Side-chain edits in a minibinder for a restriction enzyme

The target is 5-methylcytosine-specific restriction enzyme A from Comamonadaceae.

Target sequence: MTGRRLQKARAELFARDPLCAECKRHGRVTLATQRDHIVPLEEGGADDDANVQGLCRDCHDTKSQAERERGQRRARGGGWAGYMEGG

Starting binder: QSAREQLAEITLELMEMFASPEKAREYKRKARKIIRKAEREELPSSSKREKARVQLRMLREIRELVRGNPKLARVIAELMDVVRAVGASQ

A model of the two together, with the target as the first chain:
Amino acid sequence: MTGRRLQKARAELFARDPLCAECKRHGRVTLATQRDHIVPLEEGGADDDANVQGLCRDCHDTKSQAERERGQRRARGGGWAGYMEGG
Amino acid sequence: QSAREQLAEITLELMEMFASPEKAREYKRKARKIIRKAEREELPSSSKREKARVQLRMLREIRELVRGNPKLARVIAELMDVVRAVGASQ
């Protein structure tokens, strides 16, 4: 999804849910500015409304950093990156 | 800066998002009077509880101002829910 279609999807999301979901969970009020997949697509998340949330820039950057770190571990071929620790 | 100032800025931005340019201008003009009243009511010495009370009163008045715009009023009510939840946490 790119360009004008992405802008329309963003506008529809923010009209529906204008507040950052992560800030709201922590009792803070911040406007959402980023459309975010709750479970990243590269980790098996669906591309549908149930898997989309609005986040502020700071919360989105934090989540994206964690996702990038997980993706880097997976790309290095460590095998069990992202699996639970063995007992 | 302050929680009240952040809430006030957000309400003004929401008016731009959910209303026509002409209606947003009118809402913002009237909302600024409400915001200035809240600013005078919140003293530097106010407790957290007193500040939350001023914040909720400000948002309640803004919600009433915009009651003709149901989507905007709903989002203002969500702001009030967040403020109440912070005040209830230990």

All structures and outcomes here are computed predictions, not measurements, and real binding may differ.

Problem 1. The starting binder is the first parent, the design to beat. How does it respond to Arg67Lys in a loop together with Val75Phe in helix 4?

Solution. The mutant ranks lower, so the parent stays. Binder Val75 rests against target Pro18, while Arg67 has no lasting contact. The mutant cannot be placed reliably on the target. A phenyl ring may crowd the proline, but the two edits are not tested apart.

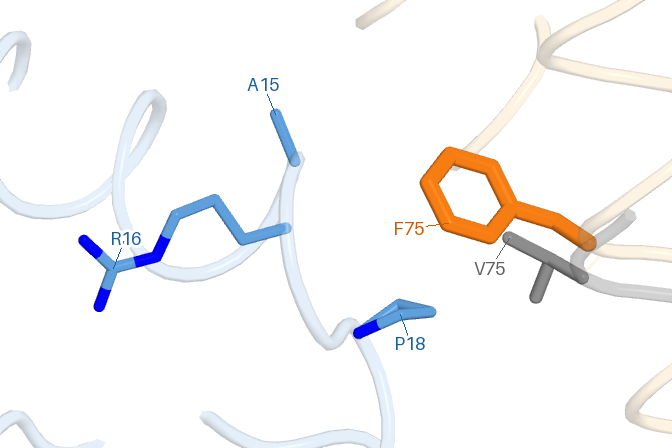
Val75Phe near target Ala15, Arg16 and Pro18, with the old side chain gray, the new one orange and target residues blue. Throughout, dashed lines are the polar contacts of just the one model drawn; the text goes by what most predictions agree on, which may be fewer bonds.

Problem 2. What does Phe18His do in the binder's helix 1?

Solution. It is predicted to impair binding. Phe18 covers target Ala15 and Pro18, and with histidine the binding mode becomes uncertain. The smaller, more polar ring probably suits this nonpolar patch less well.

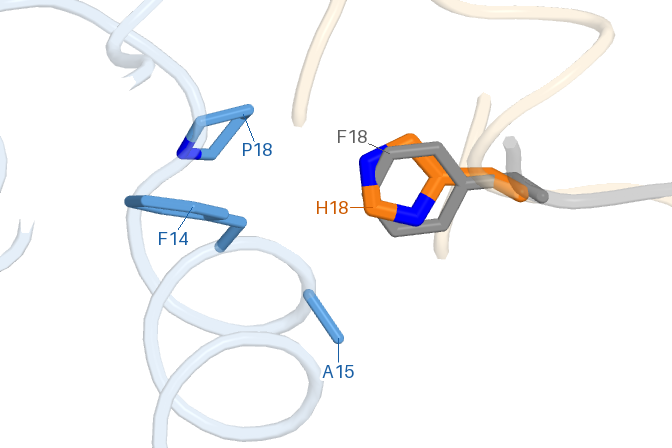
Phe18His overlaid on the parent's pose, beside target Phe14, Ala15 and Pro18.

Problem 3. How does Ile10Ala, also in helix 1, compare with the parent?

Solution. The calculation disfavors it. Ile10 spans target Val29 and Leu31, whereas the mutant has no dependable placement. A lone methyl group likely cannot bridge those hydrophobic side chains.

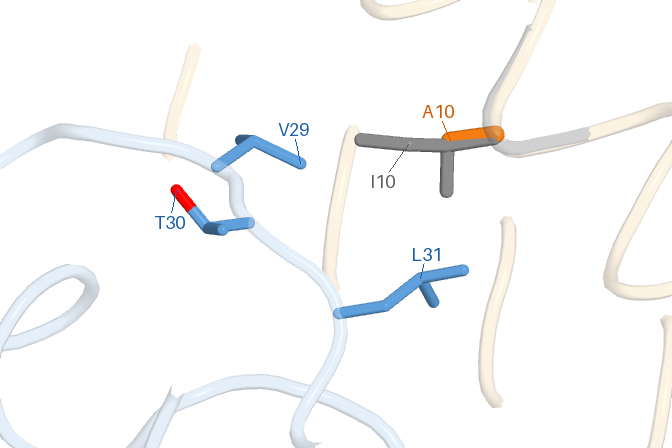
Ile10Ala overlaid on the parent's pose, with target Val29, Thr30 and Leu31.

Problem 4. What follows from pairing Ala3Leu in helix 1 with Val82Ile in helix 4?

Solution. The pair is expected to enhance affinity greatly, and this mutant becomes the parent. Leu3 reaches target Val29, where alanine had no steady partner. Ile82 keeps valine's contacts with target Lys24 and Val29, though here not Gly27. Elsewhere, binder Gln6 gains a hydrogen bond to the target's Val29 backbone, and Ile10 adds target Leu19 and Thr30. The larger side chains plausibly bury more nonpolar surface, but neither edit can take the credit alone.

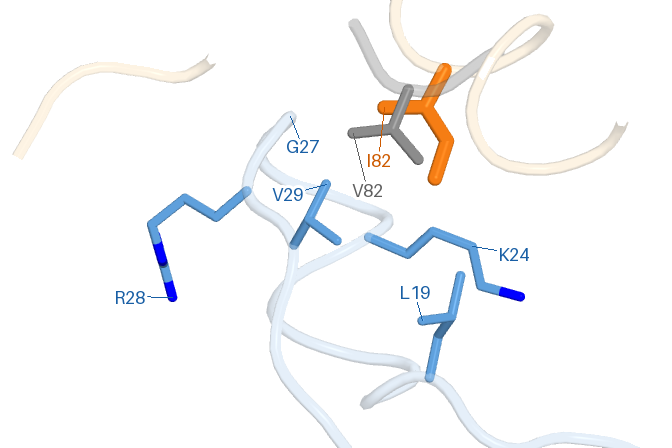
Val82Ile among target Leu19, Lys24, Gly27, Arg28 and Val29.

Problem 5. What is the effect of Ile82Thr in helix 4?

Solution. It is predicted to be very harmful. Ile82 lies against target Lys24 and Val29, and no trustworthy complex emerges with threonine. Both residues are beta-branched, so the likely cost is lost hydrophobic bulk and a hydroxyl in oily surroundings.

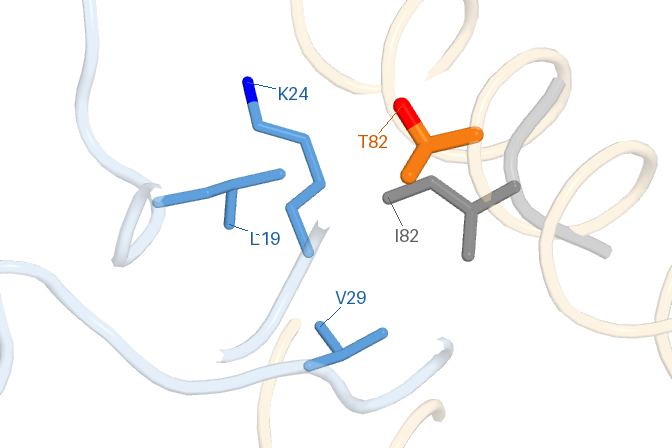
Ile82Thr superimposed on the parent's pose, near target Leu19, Lys24 and Val29.

Problem 6. Helix 1 receives Leu3Ser and Phe18Val. Where does this mutant rank?

Solution. It ranks far lower. Ser3 gives up leucine's contact with target Val29, and Val18 falls short of target Ala15 and Pro18. The binder's Gln6 hydrogen bond also disappears, as do Ile10's contacts with target Leu19 and Thr30. Shrinking both side chains may loosen the whole helix, though their shares are unknown.

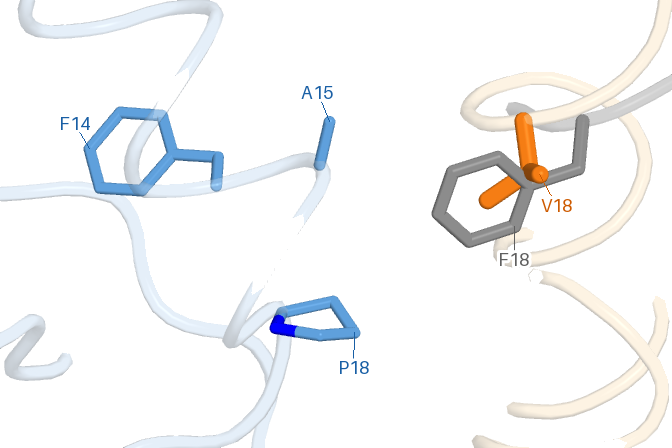
Phe18Val beside target Phe14, Ala15 and Pro18.

Problem 7. How does Met17Leu in helix 1 fare?

Solution. This edit is expected to reduce affinity. Met17 touches target Leu31, while leucine makes no consistent contact. Methionine's longer, unbranched chain seems to supply the necessary reach.

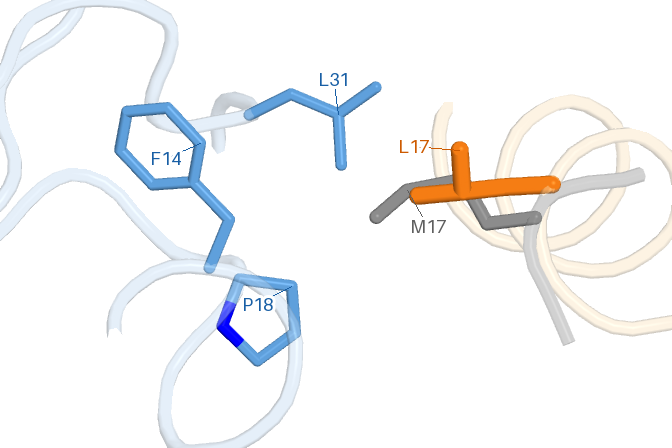
Met17Leu with target Phe14, Pro18 and Leu31.

Problem 8. What happens with Val86Gln, toward the end of helix 4?

Solution. The mutant ranks lower. Both side chains meet target Gly27, so the contacts do not explain the drop. Perhaps a compact nonpolar group sits more comfortably against glycine than a flexible amide does.

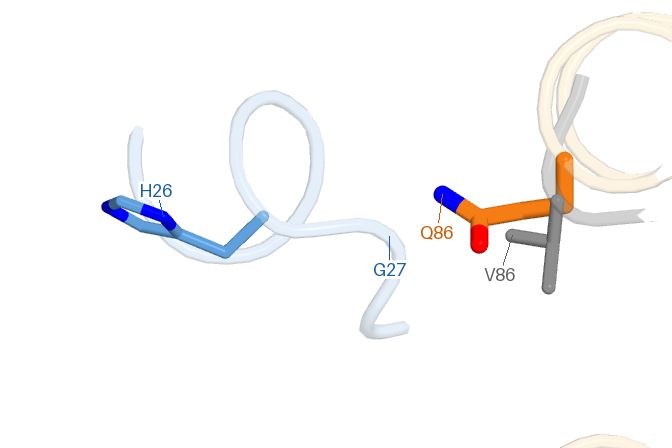
Val86Gln next to target His26 and Gly27.

Problem 9. What comes of Gln6Arg in helix 1 plus Glu41Leu in helix 2?

Solution. The pair is predicted to be harmless, ranking about level with the parent, which is kept. Arg6 only grazes target Val29, to whose backbone glutamine was hydrogen bonded, and binder Ile10 loses target Leu19. Position 41 engages the target in neither form. The hydrogen bond appears dispensable, at least in this combination.

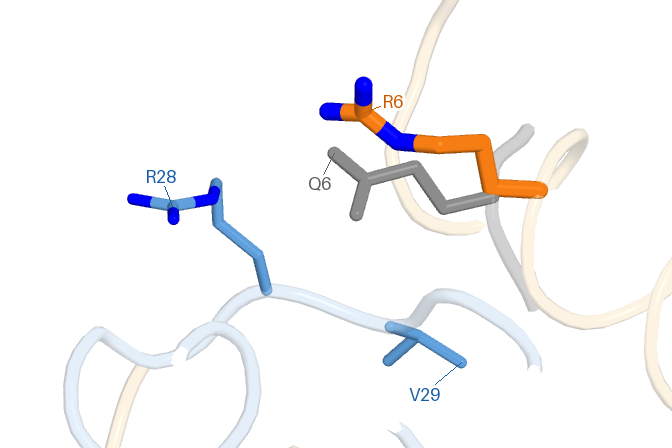
Gln6Arg near target Arg28 and Val29.

Problem 10. How does Gln6Tyr, at the same helix 1 position, compare?

Solution. It is strongly disfavored by the calculation. The parent's bond from Gln6 to the target's Val29 backbone gives way to an uncertain placement of the whole binder. Since flexible arginine is tolerated without that bond, the rigid aromatic ring is the likelier problem.

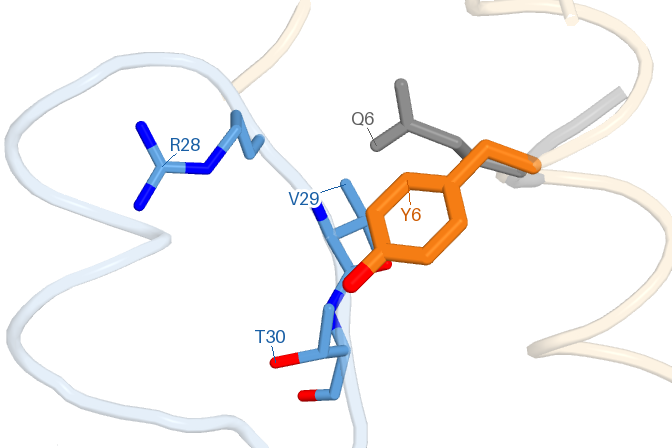
Gln6Tyr laid over the parent's pose, with target Arg28, Val29 and Thr30.

Problem 11. What does Glu78Gln do in helix 4?

Solution. It is predicted to impair binding severely. Glu78 leans on target Leu19 and forms a salt bridge with target Lys24. Glutamine merely brushes those residues and target Arg16, Asp17 and Pro18. Because the side chains are nearly equal in size, the negative charge is probably what matters.

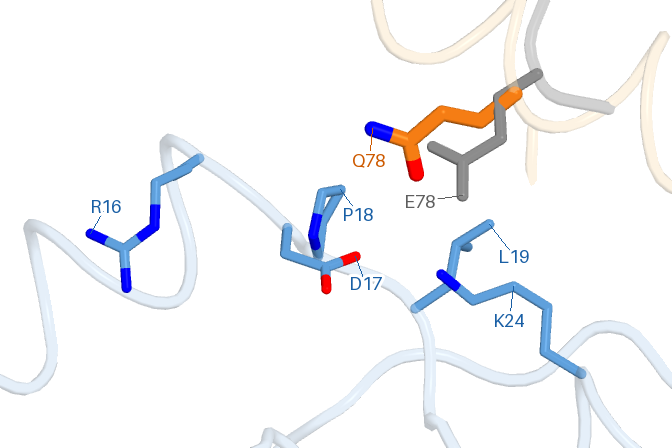
Glu78Gln among target Arg16, Asp17, Pro18, Leu19 and Lys24.

Problem 12. How do Phe18Trp in helix 1 and Ile82Tyr in helix 4 fare together?

Solution. The mutant ranks much lower. In the parent, Phe18 meets target Ala15 and Pro18, and Ile82 meets target Lys24 and Val29. The mutant finds no convincing arrangement. Either larger side chain could overfill its site, and the blame cannot be divided.

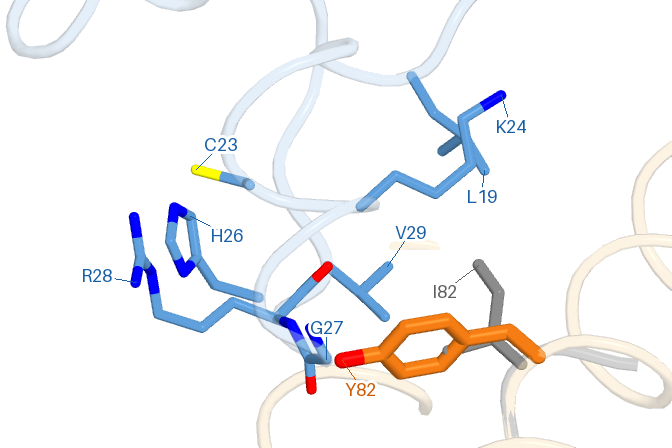
Ile82Tyr overlaid on the parent's pose, with target residues including Leu19, Lys24, Gly27 and Val29.

Problem 13. What results from Ile10Leu in helix 1 with Arg74Asn in helix 4?

Solution. Together they are expected to reduce affinity sharply. Ile10 nestles among target Leu19, Val29, Thr30 and Leu31, and Arg74 hydrogen bonds to the target's Arg16 backbone. The mutant's position is unresolved. Leucine's different branching may fit poorly, asparagine may be too short to make the bond, or both.

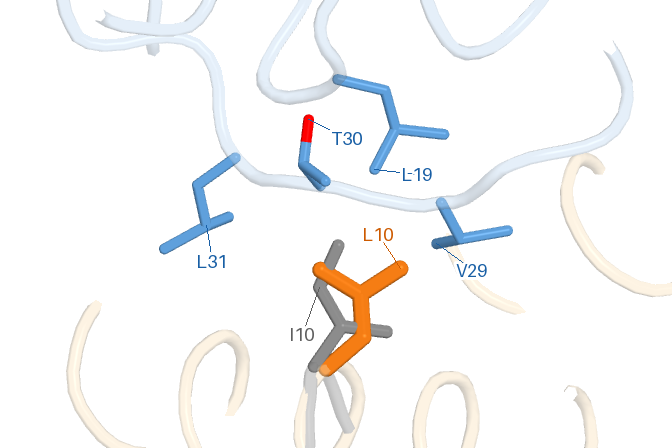
Ile10Leu superimposed on the parent's pose, near target Leu19, Val29, Thr30 and Leu31.

Problem 14. Where does Ile82Leu in helix 4 stand against the parent?

Solution. It is disfavored by the calculation. Leucine still contacts target Lys24 and Val29, but nearby binder Leu79 loses target Leu19. Moving the branch point may disturb the neighboring packing even though size and hydrophobicity hardly change.

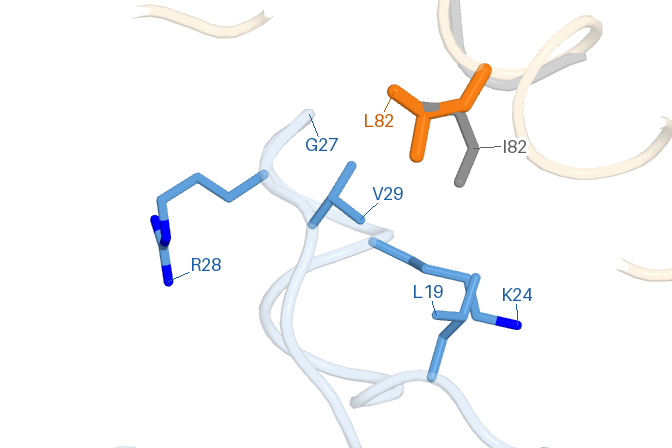
Ile82Leu among target Leu19, Lys24, Gly27, Arg28 and Val29.

Problem 15. What is the effect of Leu79Met in helix 4?

Solution. It is predicted to improve binding and is carried forward in the new parent. Leu79 touches target Leu19 and Val29, whereas methionine keeps only Val29. Target Leu19 also loses binder Ile10 but gains binder Val75. The flexible chain may let helix 4 settle more comfortably, although the contacts alone show no obvious advantage.

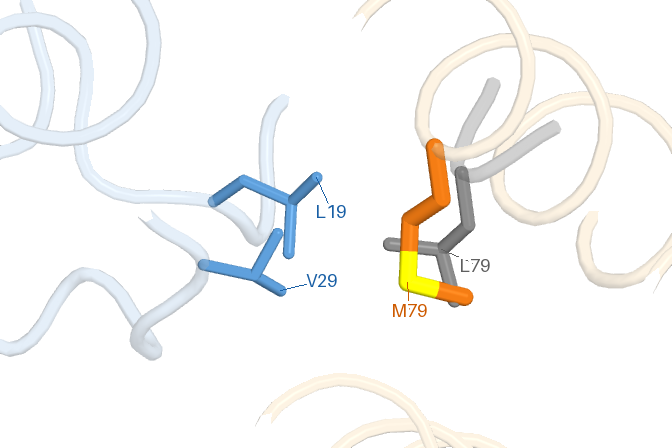
Leu79Met beside target Leu19 and Val29.

Problem 16. How does Leu14Phe in helix 1 fare?

Solution. The edit is predicted to be very harmful. Leu14 sits against target Pro18, and phenylalanine adds target Leu19 and Leu31. However, binder Glu13 and Met17 both lose target Leu31, and binder Val75 loses target Leu19. The ring seems to win its contacts by displacing its neighbors.

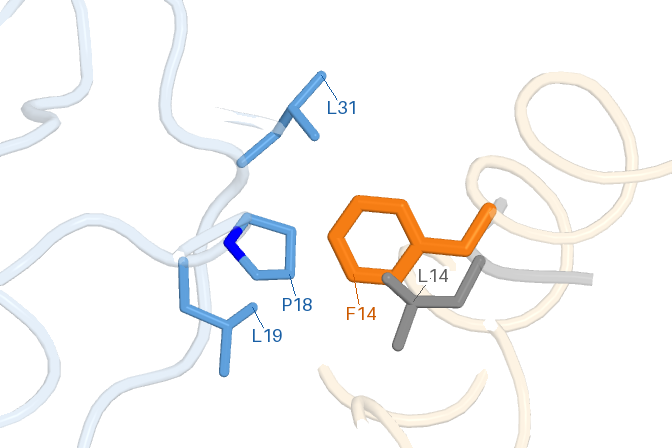
Leu14Phe with target Pro18, Leu19 and Leu31.

Problem 17. What does Leu7Ile do in helix 1?

Solution. Predicted affinity is about unchanged, and the parent stays. Isoleucine only skims target Val29, which leucine contacts steadily, but binder Leu3 and Gln6 now press against that valine. Their gains may offset the loss.

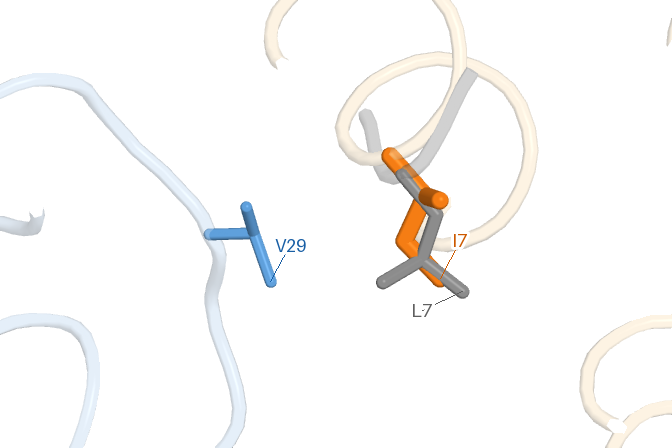
Leu7Ile next to target Val29.

Problem 18. What follows from Gly87Leu, near the end of helix 4?

Solution. It is predicted to be harmless but brings no clear gain and is not kept. Neither residue holds a contact with the target, which probably explains the indifference.

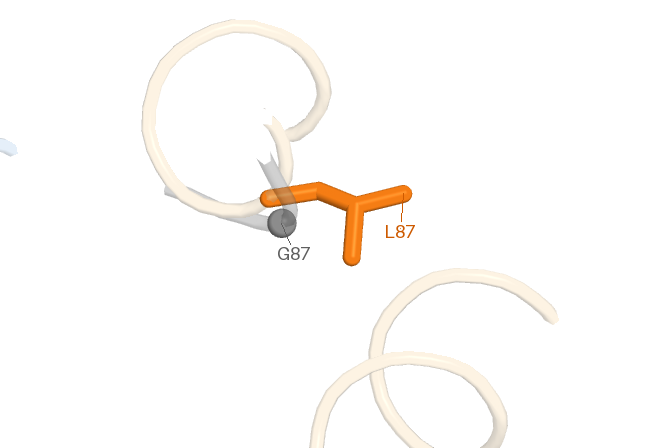
Gly87Leu, with no target residue close enough to draw.

Problem 19. How does Glu78Asp in helix 4 compare with the parent?

Solution. It ranks lower. Glu78 lies along target Leu19 and Lys24 and forms a salt bridge with the lysine, while aspartate maintains no contact. The charge survives on a chain one carbon shorter, so this result and Glu78Gln together suggest that both charge and reach matter.

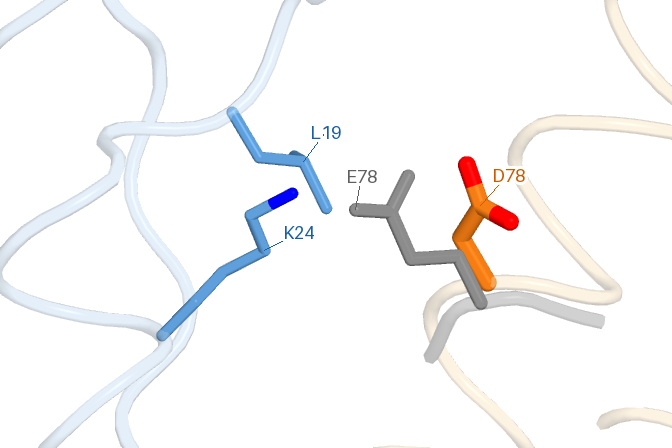
Glu78Asp near target Leu19 and Lys24.

The best design overall is the mutant from Problem 15. It carries Ala3Leu, Leu79Met and Val82Ile, ranks far higher than the start and has a confidently predicted interface.

Final binder: QSLREQLAEITLELMEMFASPEKAREYKRKARKIIRKAEREELPSSSKREKARVQLRMLREIRELVRGNPKLARVIAEMMDIVRAVGASQ

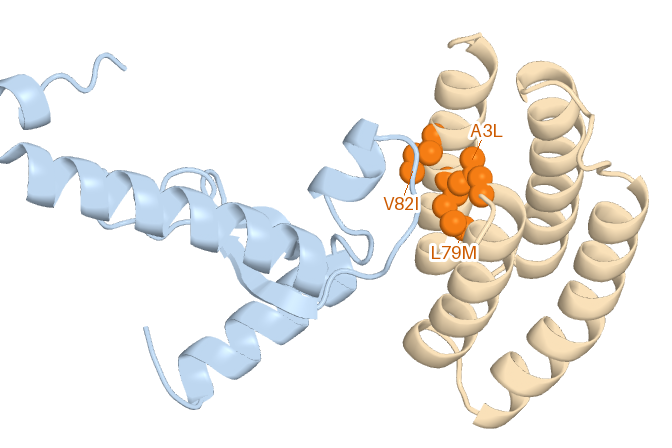
The final complex, with the target pale blue, the binder pale orange and side chains that differ from the start as orange spheres.

The predictions favor a binder whose helices 1 and 4 cover the target's nonpolar Pro18, Leu19, Val29 and Leu31 with closely sized side chains. On helix 1, that means isoleucine at 10, leucine at 14, a long methionine at 17 and phenylalanine at 18, with leucine or isoleucine acceptable at 7. Leu3 is favored only as tested alongside Ile82, and it has no steady contact in the final model. On helix 4, the preferred set is valine at 75 and 86, flexible methionine at 79 and hydrophobic, beta-branched isoleucine at 82.

Among polar contacts, the salt bridge from binder Glu78 to target Lys24 has the clearest support. Binder Gln6 and Arg74 hydrogen bond to the target backbone, but the first appears replaceable by arginine and the second is never edited alone. The calculations disfavor shrinking the hydrophobic contact residues or making them polar, neutralizing or shortening Glu78, and placing aromatic rings at 6 or 14. Larger rings at 18, 75 and 82 are also suspect, although that evidence comes only from paired edits.